# Designing a minibinder against a Brevibacillus DUF600 family protein

The target is a DUF600 family protein from Brevibacillus, possibly a single domain of it. Its site combines an aromatic-rich helical face with an adjoining loop and a few strand residues.

Target sequence: MNIWEALSNLQKHQMLEGIAKDNEYVQEVYIRWFNGNLYYCEYDGFPTEKFDADIQTLKLYDWSYINLPEYTYVYFKQAYDWLNFGGEIELEIDDKIVAFNSKNLDEKLTWRKIFEGEWRIKN

Starting binder, a helical miniprotein of 64 residues: RSRYDFDPELERRVMELLRRAARLTDRKEQFEVMGEAFDVALEAAGGSLARAKELIEDVLEELA

Predicted starting complex, target first:
């Protein structure tokens, strides 16, 4: 489908995969919702940079929907931003998983958790 | 203080944020202040997580 149709119907739990129409050497492009904005992302949903709306370039691609995984692994910065926008995040450290959201902030945040933990957002 | 040259203004900002975080008991406020301190440290570190960690650890040691 074209980029206009693809963007119009993109849901929060999905990302777009763009495949260049006539150039097999062009890398796939992924686009998702992140914190109320469109972002370019990696194939697993990690948001890289804000979508710049270069429609002329994006017309060169065929677009399709792919479901995001239940979780996307991110750095603390993305997890913190997601939480601030009302999202749910999880921390994995010491073989335990701790969830954070607006209703569950009882777990003390420490610098060890920030730097040594694995953070993920719930898509 | 630091063995490496960090921007003094950004390092001072990190120190102020870490002092504030140490006084807080509200978890939401702690998240916000520590998140800001992380952002400032990462800026001072030129985007390097390893160097941002070093800056925060150096400041925490100075505050101890």
């Amino acid at each position: 489908m074209n980029i206009w149709e693809a963007l119009s119907n993109l849901q929060k739990h999905q990302m777009l995969e763009g495949i260049a129409k006539d150039n097999e050497y062009v890398q796939e492009v992924y686009i998702r919702w992140f914190n109320g904005n469109l972002y370019y992302c990696e194939y697993d949903g990690f948001p890289t940079e804000k979508f710049d709306a270069d429609i002329q370039t994006l017309k060169l691609y065929d677009w399709s929907y792919i479901n995001l995984p239940e979780y996307t692994y991110v750095y603390f910065k993305q997890a913190y931003d997601w939480l601030n926008f009302g999202g749910e995040i999880e921390l994995e450290i010491d073989d335990k998983i701790v969830a954070f959201n607006s209703k569950n902030l009882d777990e003390k945040l420490t610098w060890r958790k920030i730097f040594e933990g694995e953070w993920r957002i719930k898509n | 203080r630091s063995r490496y040259d960090f921007d003094p203004e950004l390092e001072r900002r990190v120190m102020e944020l870490l002092r504030r975080a140490a006084r807080l008991t509200d978890r939401k406020e702690q998240f916000e202040v520590m998140g800001e301190a992380f952002d400032v440290a990462l800026e001072a570190a030129g985007g390097s997580l390893a160097r941002a960690k070093e800056l925060i650890e150096d400041v925490l040691e100075e505050l101890a």

The target's helices present Phe76, Lys77, Tyr80, Leu83, Trp111, Ile114, Phe115 and Glu116. The loop runs from Leu105 to Thr110, and the strands supply Ile89, Phe100 and Trp119.

All structures and binding effects here come from a structure prediction model, with none measured in a lab. Each candidate is made from the best design so far, the baseline, and compared with it. Edits always refer to the binder.

## The helical face and the adjoining loop

K53Y changes a helix 3 lysine that rests against the target's Phe115. The candidate is predicted to bind worse and is dropped. The model cannot place it confidently, so there are no new contacts to read. A rigid ring may suit this spot less well than a flexible polar chain.

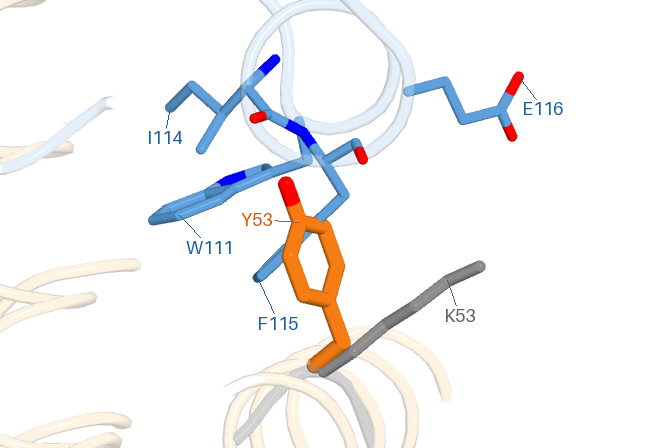
K53Y, overlaid on the baseline pose, near Trp111, Ile114, Phe115 and Glu116, with the old side chain gray, the new one orange and target residues blue. These views use one predicted model apiece and draw its polar contacts as dashes; the text follows the consensus of the predictions, so the two can differ.

G35Q+I56V edits Gly35 on helix 2, which grazes the target's Phe76 and Tyr80, and Ile56 on helix 3, which lies against its Trp111 and Phe115. Computed binding goes down, and the baseline stays. No reliable docked structure emerges. Glutamine could crowd the interface, or valine could leave a gap, but the pair does not separate those possibilities.

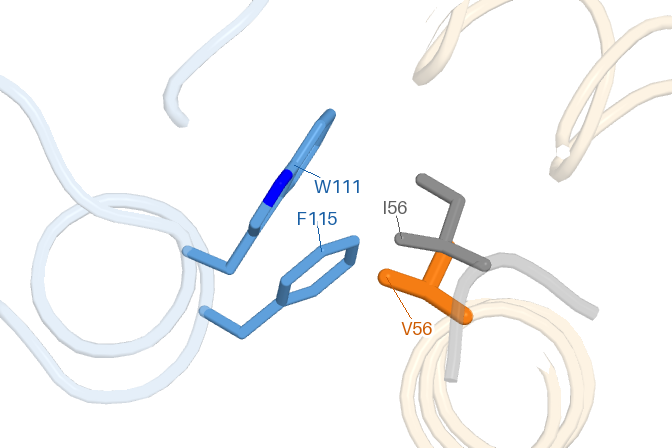
The I56V edit beside the target's Trp111 and Phe115.

F31L+M34F alters neighbouring turns of helix 2. Phe31 nestles among the target's Leu83, Phe100, Leu105 and Leu109, while Met34 meets its Leu109, Thr110 and Trp111. By the model, this candidate is less likely to bind, so it is set aside. Its placement is uncertain too. Moving the aromatic ring along the helix may spoil the fit, though neither edit can be blamed individually.

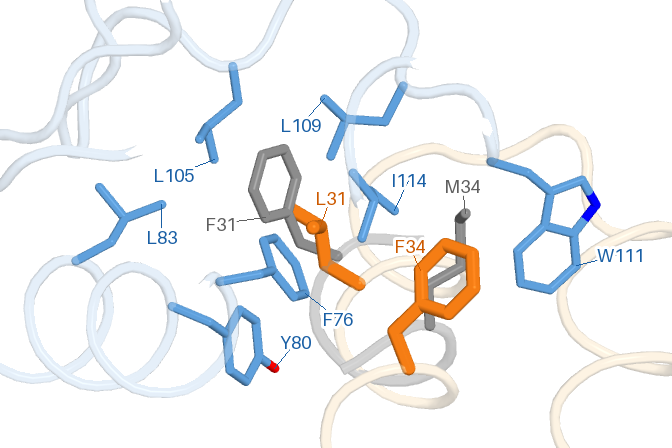
F31L+M34F with the target's Phe76, Tyr80, Leu83, Leu105, Leu109 and Trp111.

E36T replaces a helix 2 glutamate that only brushes the target's Tyr80. The edit is predicted to be neutral and is not kept. Threonine makes the same marginal contact, suggesting that neither the charge nor the length of this side chain matters much.

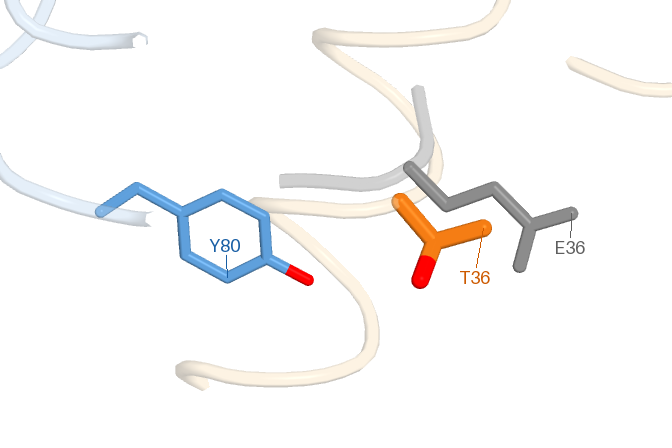
E36T next to the target's Tyr80.

L60Y swaps out a helix 3 leucine that leans on the target's Trp111. The result is a predicted loss, and leucine stays. Without a trustworthy pose the cause is open. The binder's Leu18, Met34, Ala37, Phe38 and Ile56 also surround that tryptophan, so there may be little room for a tyrosine ring.

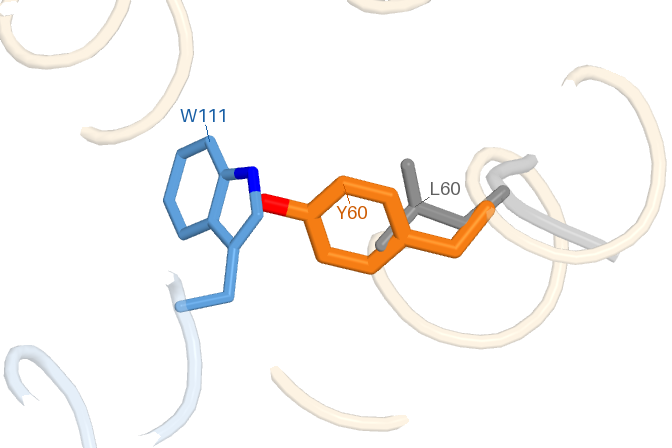
L60Y, overlaid on the baseline pose, beside the target's Trp111.

## Around Phe100, Leu105 and Glu116

F31W enlarges the ring sitting in the pocket formed by the target's Leu83, Phe100, Leu105 and Leu109. This candidate is predicted to bind better and becomes the baseline. Trp31 keeps those partners, reaches the target's Trp119 and hydrogen bonds to the backbone of its Glu107, although the binder's Arg27 loses touch with Leu105. The indole plausibly helps by offering both more nonpolar surface and an NH donor, which phenylalanine lacks.

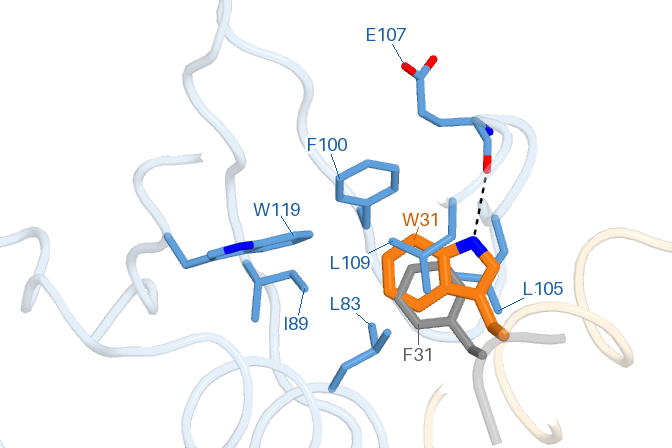
F31W among the target's Leu83, Ile89, Phe100, Leu105, Glu107, Leu109 and Trp119.

G35A+K53R changes Gly35, now just skimming the target's Tyr80, and Lys53, which lies on its Phe115. Computed binding goes up sharply, and both edits enter the baseline. Ala35 packs against the target's Phe76 and Tyr80, while Arg53 keeps Phe115 and adds a salt bridge to Glu116. Alanine probably fills a small gap, and it generally stabilizes a helix relative to glycine. This comparison alone cannot divide the credit.

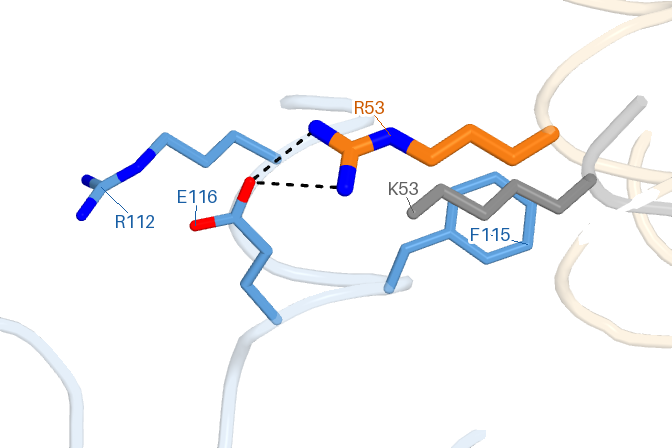
The K53R edit near the target's Arg112, Phe115 and Glu116.

R53Q removes the charge from the arginine that contacts the target's Phe115 and pairs with Glu116. Predicted binding is about the same, and Arg53 stays. Glutamine retains the Phe115 contact without the salt bridge. The bridge therefore looks dispensable, which points indirectly to Ala35 as the main source of the preceding gain.

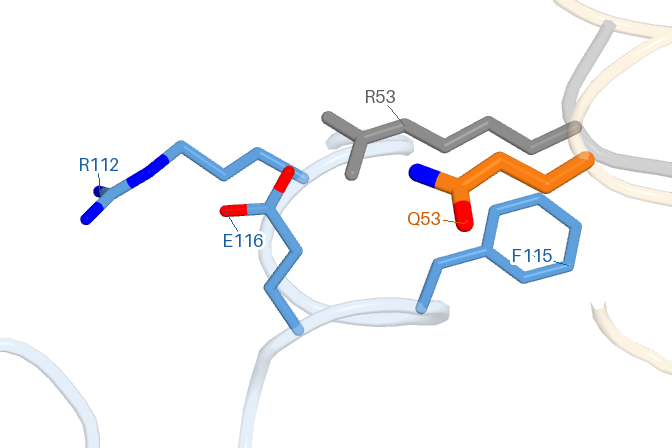
R53Q alongside the target's Arg112, Phe115 and Glu116.

K28R modifies a lysine near the start of helix 2 that touches the target's Leu105. By the model, the candidate is about as likely to bind, so the baseline stands. Arginine preserves that contact and hydrogen bonds to the backbone of the target's Ser102. At an interface edge, such a bond may do little more than replace one to water.

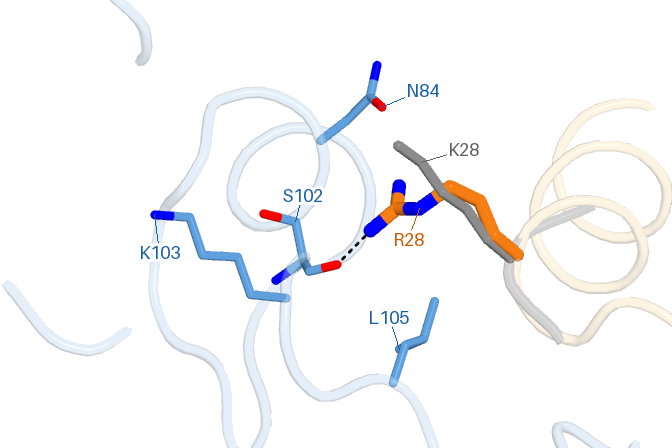
K28R with the target's Asn84, Ser102, Lys103 and Leu105.

R53I puts a branched hydrocarbon in place of the arginine engaging the target's Phe115 and Glu116. It is predicted to be deleterious and is discarded. Ile53 still touches Phe115, and the binder's Gln30 gains packing and a hydrogen bond at the target's Leu109. The salt bridge disappears, but glutamine loses it harmlessly, so that is an unlikely explanation. Taken with tyrosine, the result suggests that position 53 prefers a flexible chain with a polar tip.

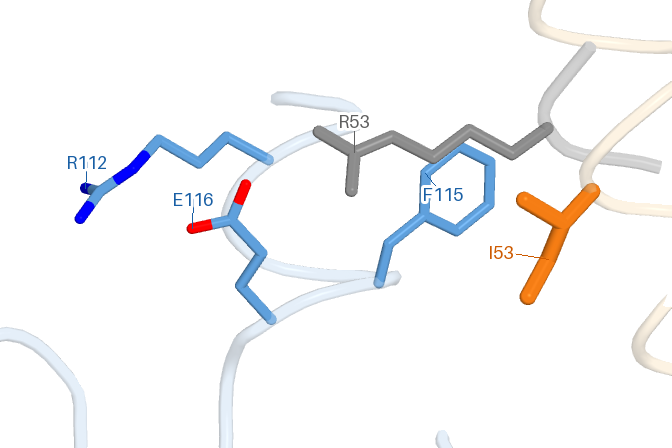
R53I near the target's Arg112, Phe115 and Glu116.

## The Lys108 loop and the Tyr80 flank

R27E reverses the charge of a residue at the start of helix 2 that lies against the target's Lys108. Computed binding holds roughly steady, and the edit is not adopted. Glu27 contacts the target's Asp106, Glu107 and Lys108. The binder's Leu24 backbone also hydrogen bonds to Lys108, and its Gln30 packs against Leu109 and bonds to that residue's backbone. Placing an acid beside the loop's own acids may offset the closer fit.

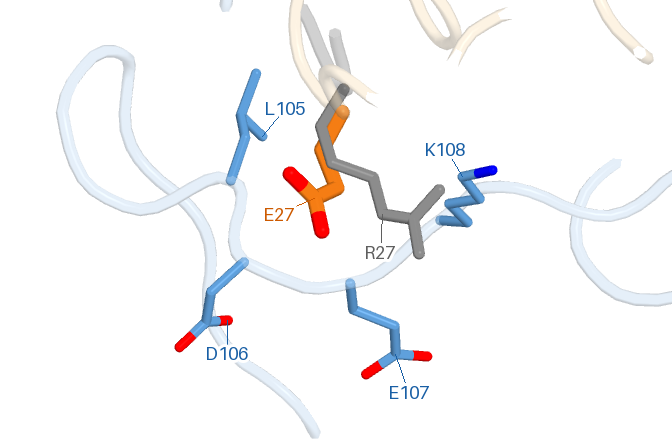
R27E against the target's Leu105, Asp106, Glu107 and Lys108.

A35L enlarges the alanine tucked against the target's Phe76 and Tyr80. The predicted loss is large, and alanine stays. Leucine touches the same rings, so the contact partners do not explain the drop. Most likely the gap accommodates a methyl group, and a bigger side chain pushes helix 2 out of its preferred position.

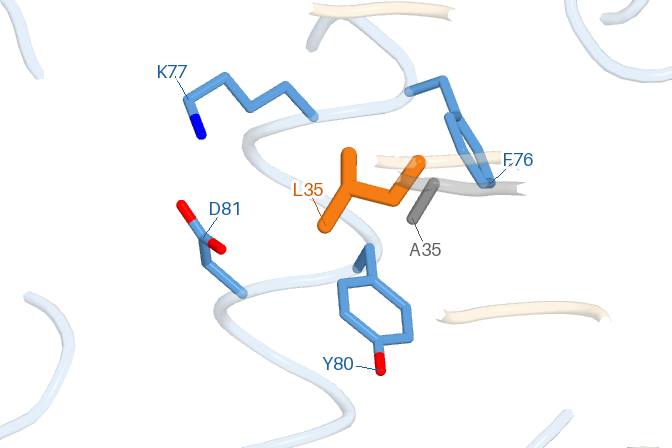
A35L facing the target's Phe76, Lys77, Tyr80 and Asp81.

A35F puts an aromatic ring at that same alanine, between the target's Phe76 and Tyr80. The model finds this candidate less likely to bind, and it is dropped. Phe35 contacts both rings and also the target's Lys77. It costs less than leucine, perhaps because a flat ring fits more easily, so size alone does not set the penalty. Both results suggest limited space.

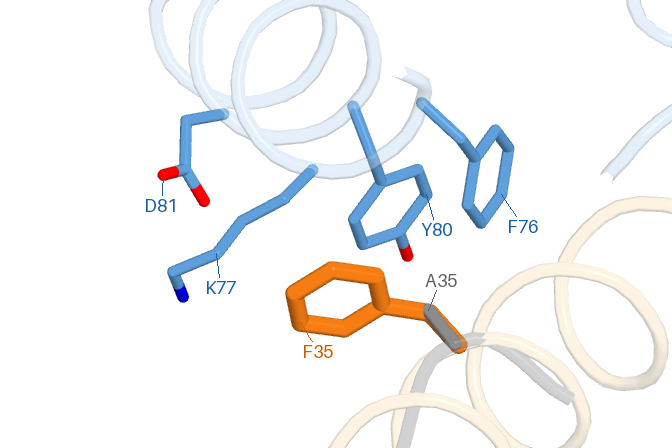
A35F with the target's Phe76, Lys77, Tyr80 and Asp81.

E32I+I56L changes Glu32 on helix 2, in glancing contact with the target's Tyr80, and Ile56, which sits on its Trp111 and Phe115. The pair is predicted to bind worse, leaving the baseline in place. Both new residues keep the old partners, so the contacts offer no explanation. An exposed isoleucine at 32 or altered branching at 56 could be responsible.

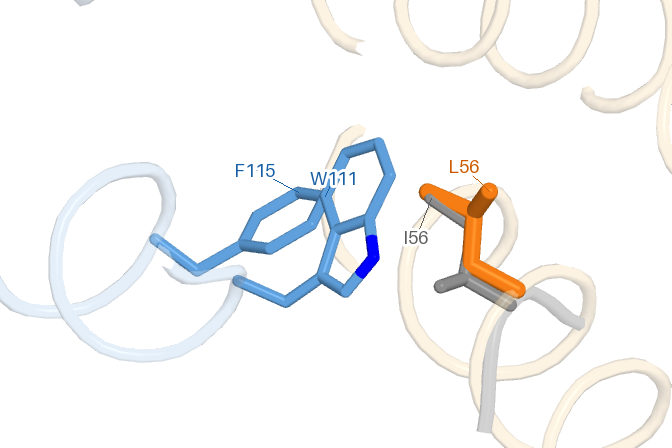
The I56L edit beside the target's Trp111 and Phe115.

W31I shrinks the tryptophan that now touches the target's Tyr80, Leu83, Phe100, Leu105, Leu109 and Trp119 and bonds to the Glu107 backbone. The edit is predicted to be neutral, and Trp31 is retained. Isoleucine keeps only Tyr80, Leu105 and Leu109, and the binder's Arg27, Lys28 and Met34 lose some loop packing.

Meanwhile, Arg27 hydrogen bonds to the target's Leu109 backbone, and the binder's Phe38 and Leu42 reach its Tyr75. That rearrangement may compensate. Filling the pocket deeply thus appears optional, at least with Ala35 and Arg53 present.

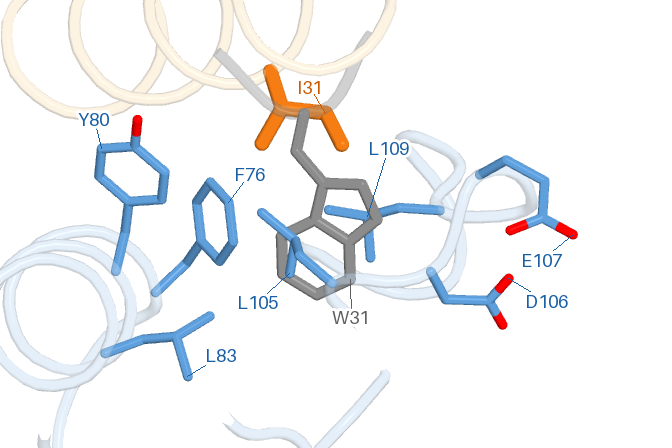
W31I among the target's Phe76, Tyr80, Leu83, Leu105, Glu107 and Leu109.

R27A trims the arginine lying against the target's Lys108 to a methyl group. This is a predicted gain, and the candidate becomes the baseline. Ala27 packs against the target's Asp106, Glu107 and Lys108. The binder's Leu24 backbone hydrogen bonds to Lys108, while its Gln30 contacts Lys108 and bonds to the Leu109 backbone. Glutamate makes nearly the same contacts with no benefit, so alanine probably helps by allowing a close approach without crowding a charge into the loop.

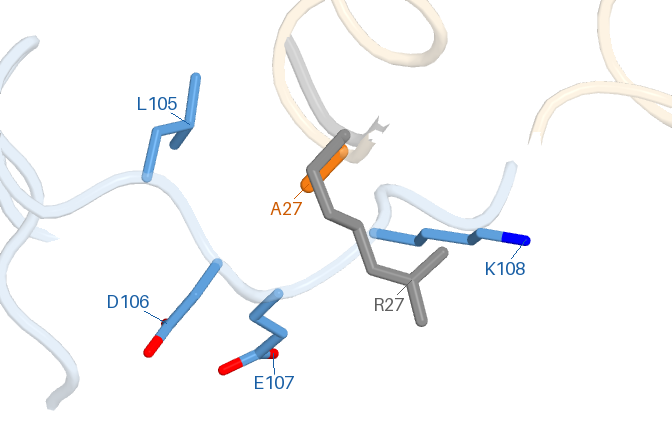
R27A against the target's Leu105, Asp106, Glu107 and Lys108.

## What this target wants from a binder

The best design is R27A+F31W+G35A+K53R. It is predicted to bind far better than the start, and the model is confident in its interface.

Final sequence: RSRYDFDPELERRVMELLRRAARLTDAKEQWEVMAEAFDVALEAAGGSLARARELIEDVLEELA

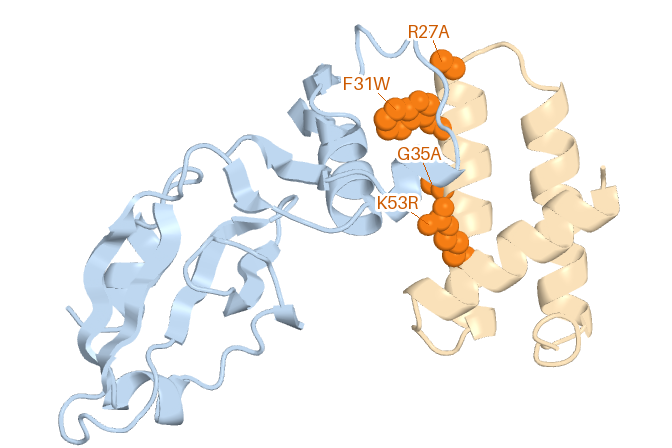
The whole final complex, with the target pale blue, the binder pale orange and side chains that differ from the start as orange spheres.

The predictions favor a hydrophobic cradle for the target's Trp111, built from the binder's Leu18, Met34, Ala37, Phe38, Ile56 and Leu60. Phe38 also covers the target's Phe76, Ile114 and Phe115, and the binder's Asp39 forms a salt bridge with Lys77. Every candidate altering this cradle loses computed binding, although only L60Y does so as a single edit.

Along helix 2, the model favors alanine where the surfaces come close: at 35 against the target's Phe76 and Tyr80, and at 27 against its loop, where the binder's Leu24 backbone and Gln30 supply hydrogen bonds. Position 31 suits a hydrophobic residue, with tryptophan ahead of phenylalanine and isoleucine matching tryptophan in a later baseline. Position 53 suits a flexible polar side chain such as arginine or glutamine, and positions 28 and 36 tolerate the edits tried.

The predictions argue against bulk at 35, a long charged side chain at 27, tyrosine or isoleucine at 53, and tyrosine at 60. They also give little reason to chase an extra salt bridge or hydrogen bond at the rim, where close fit appears to matter more.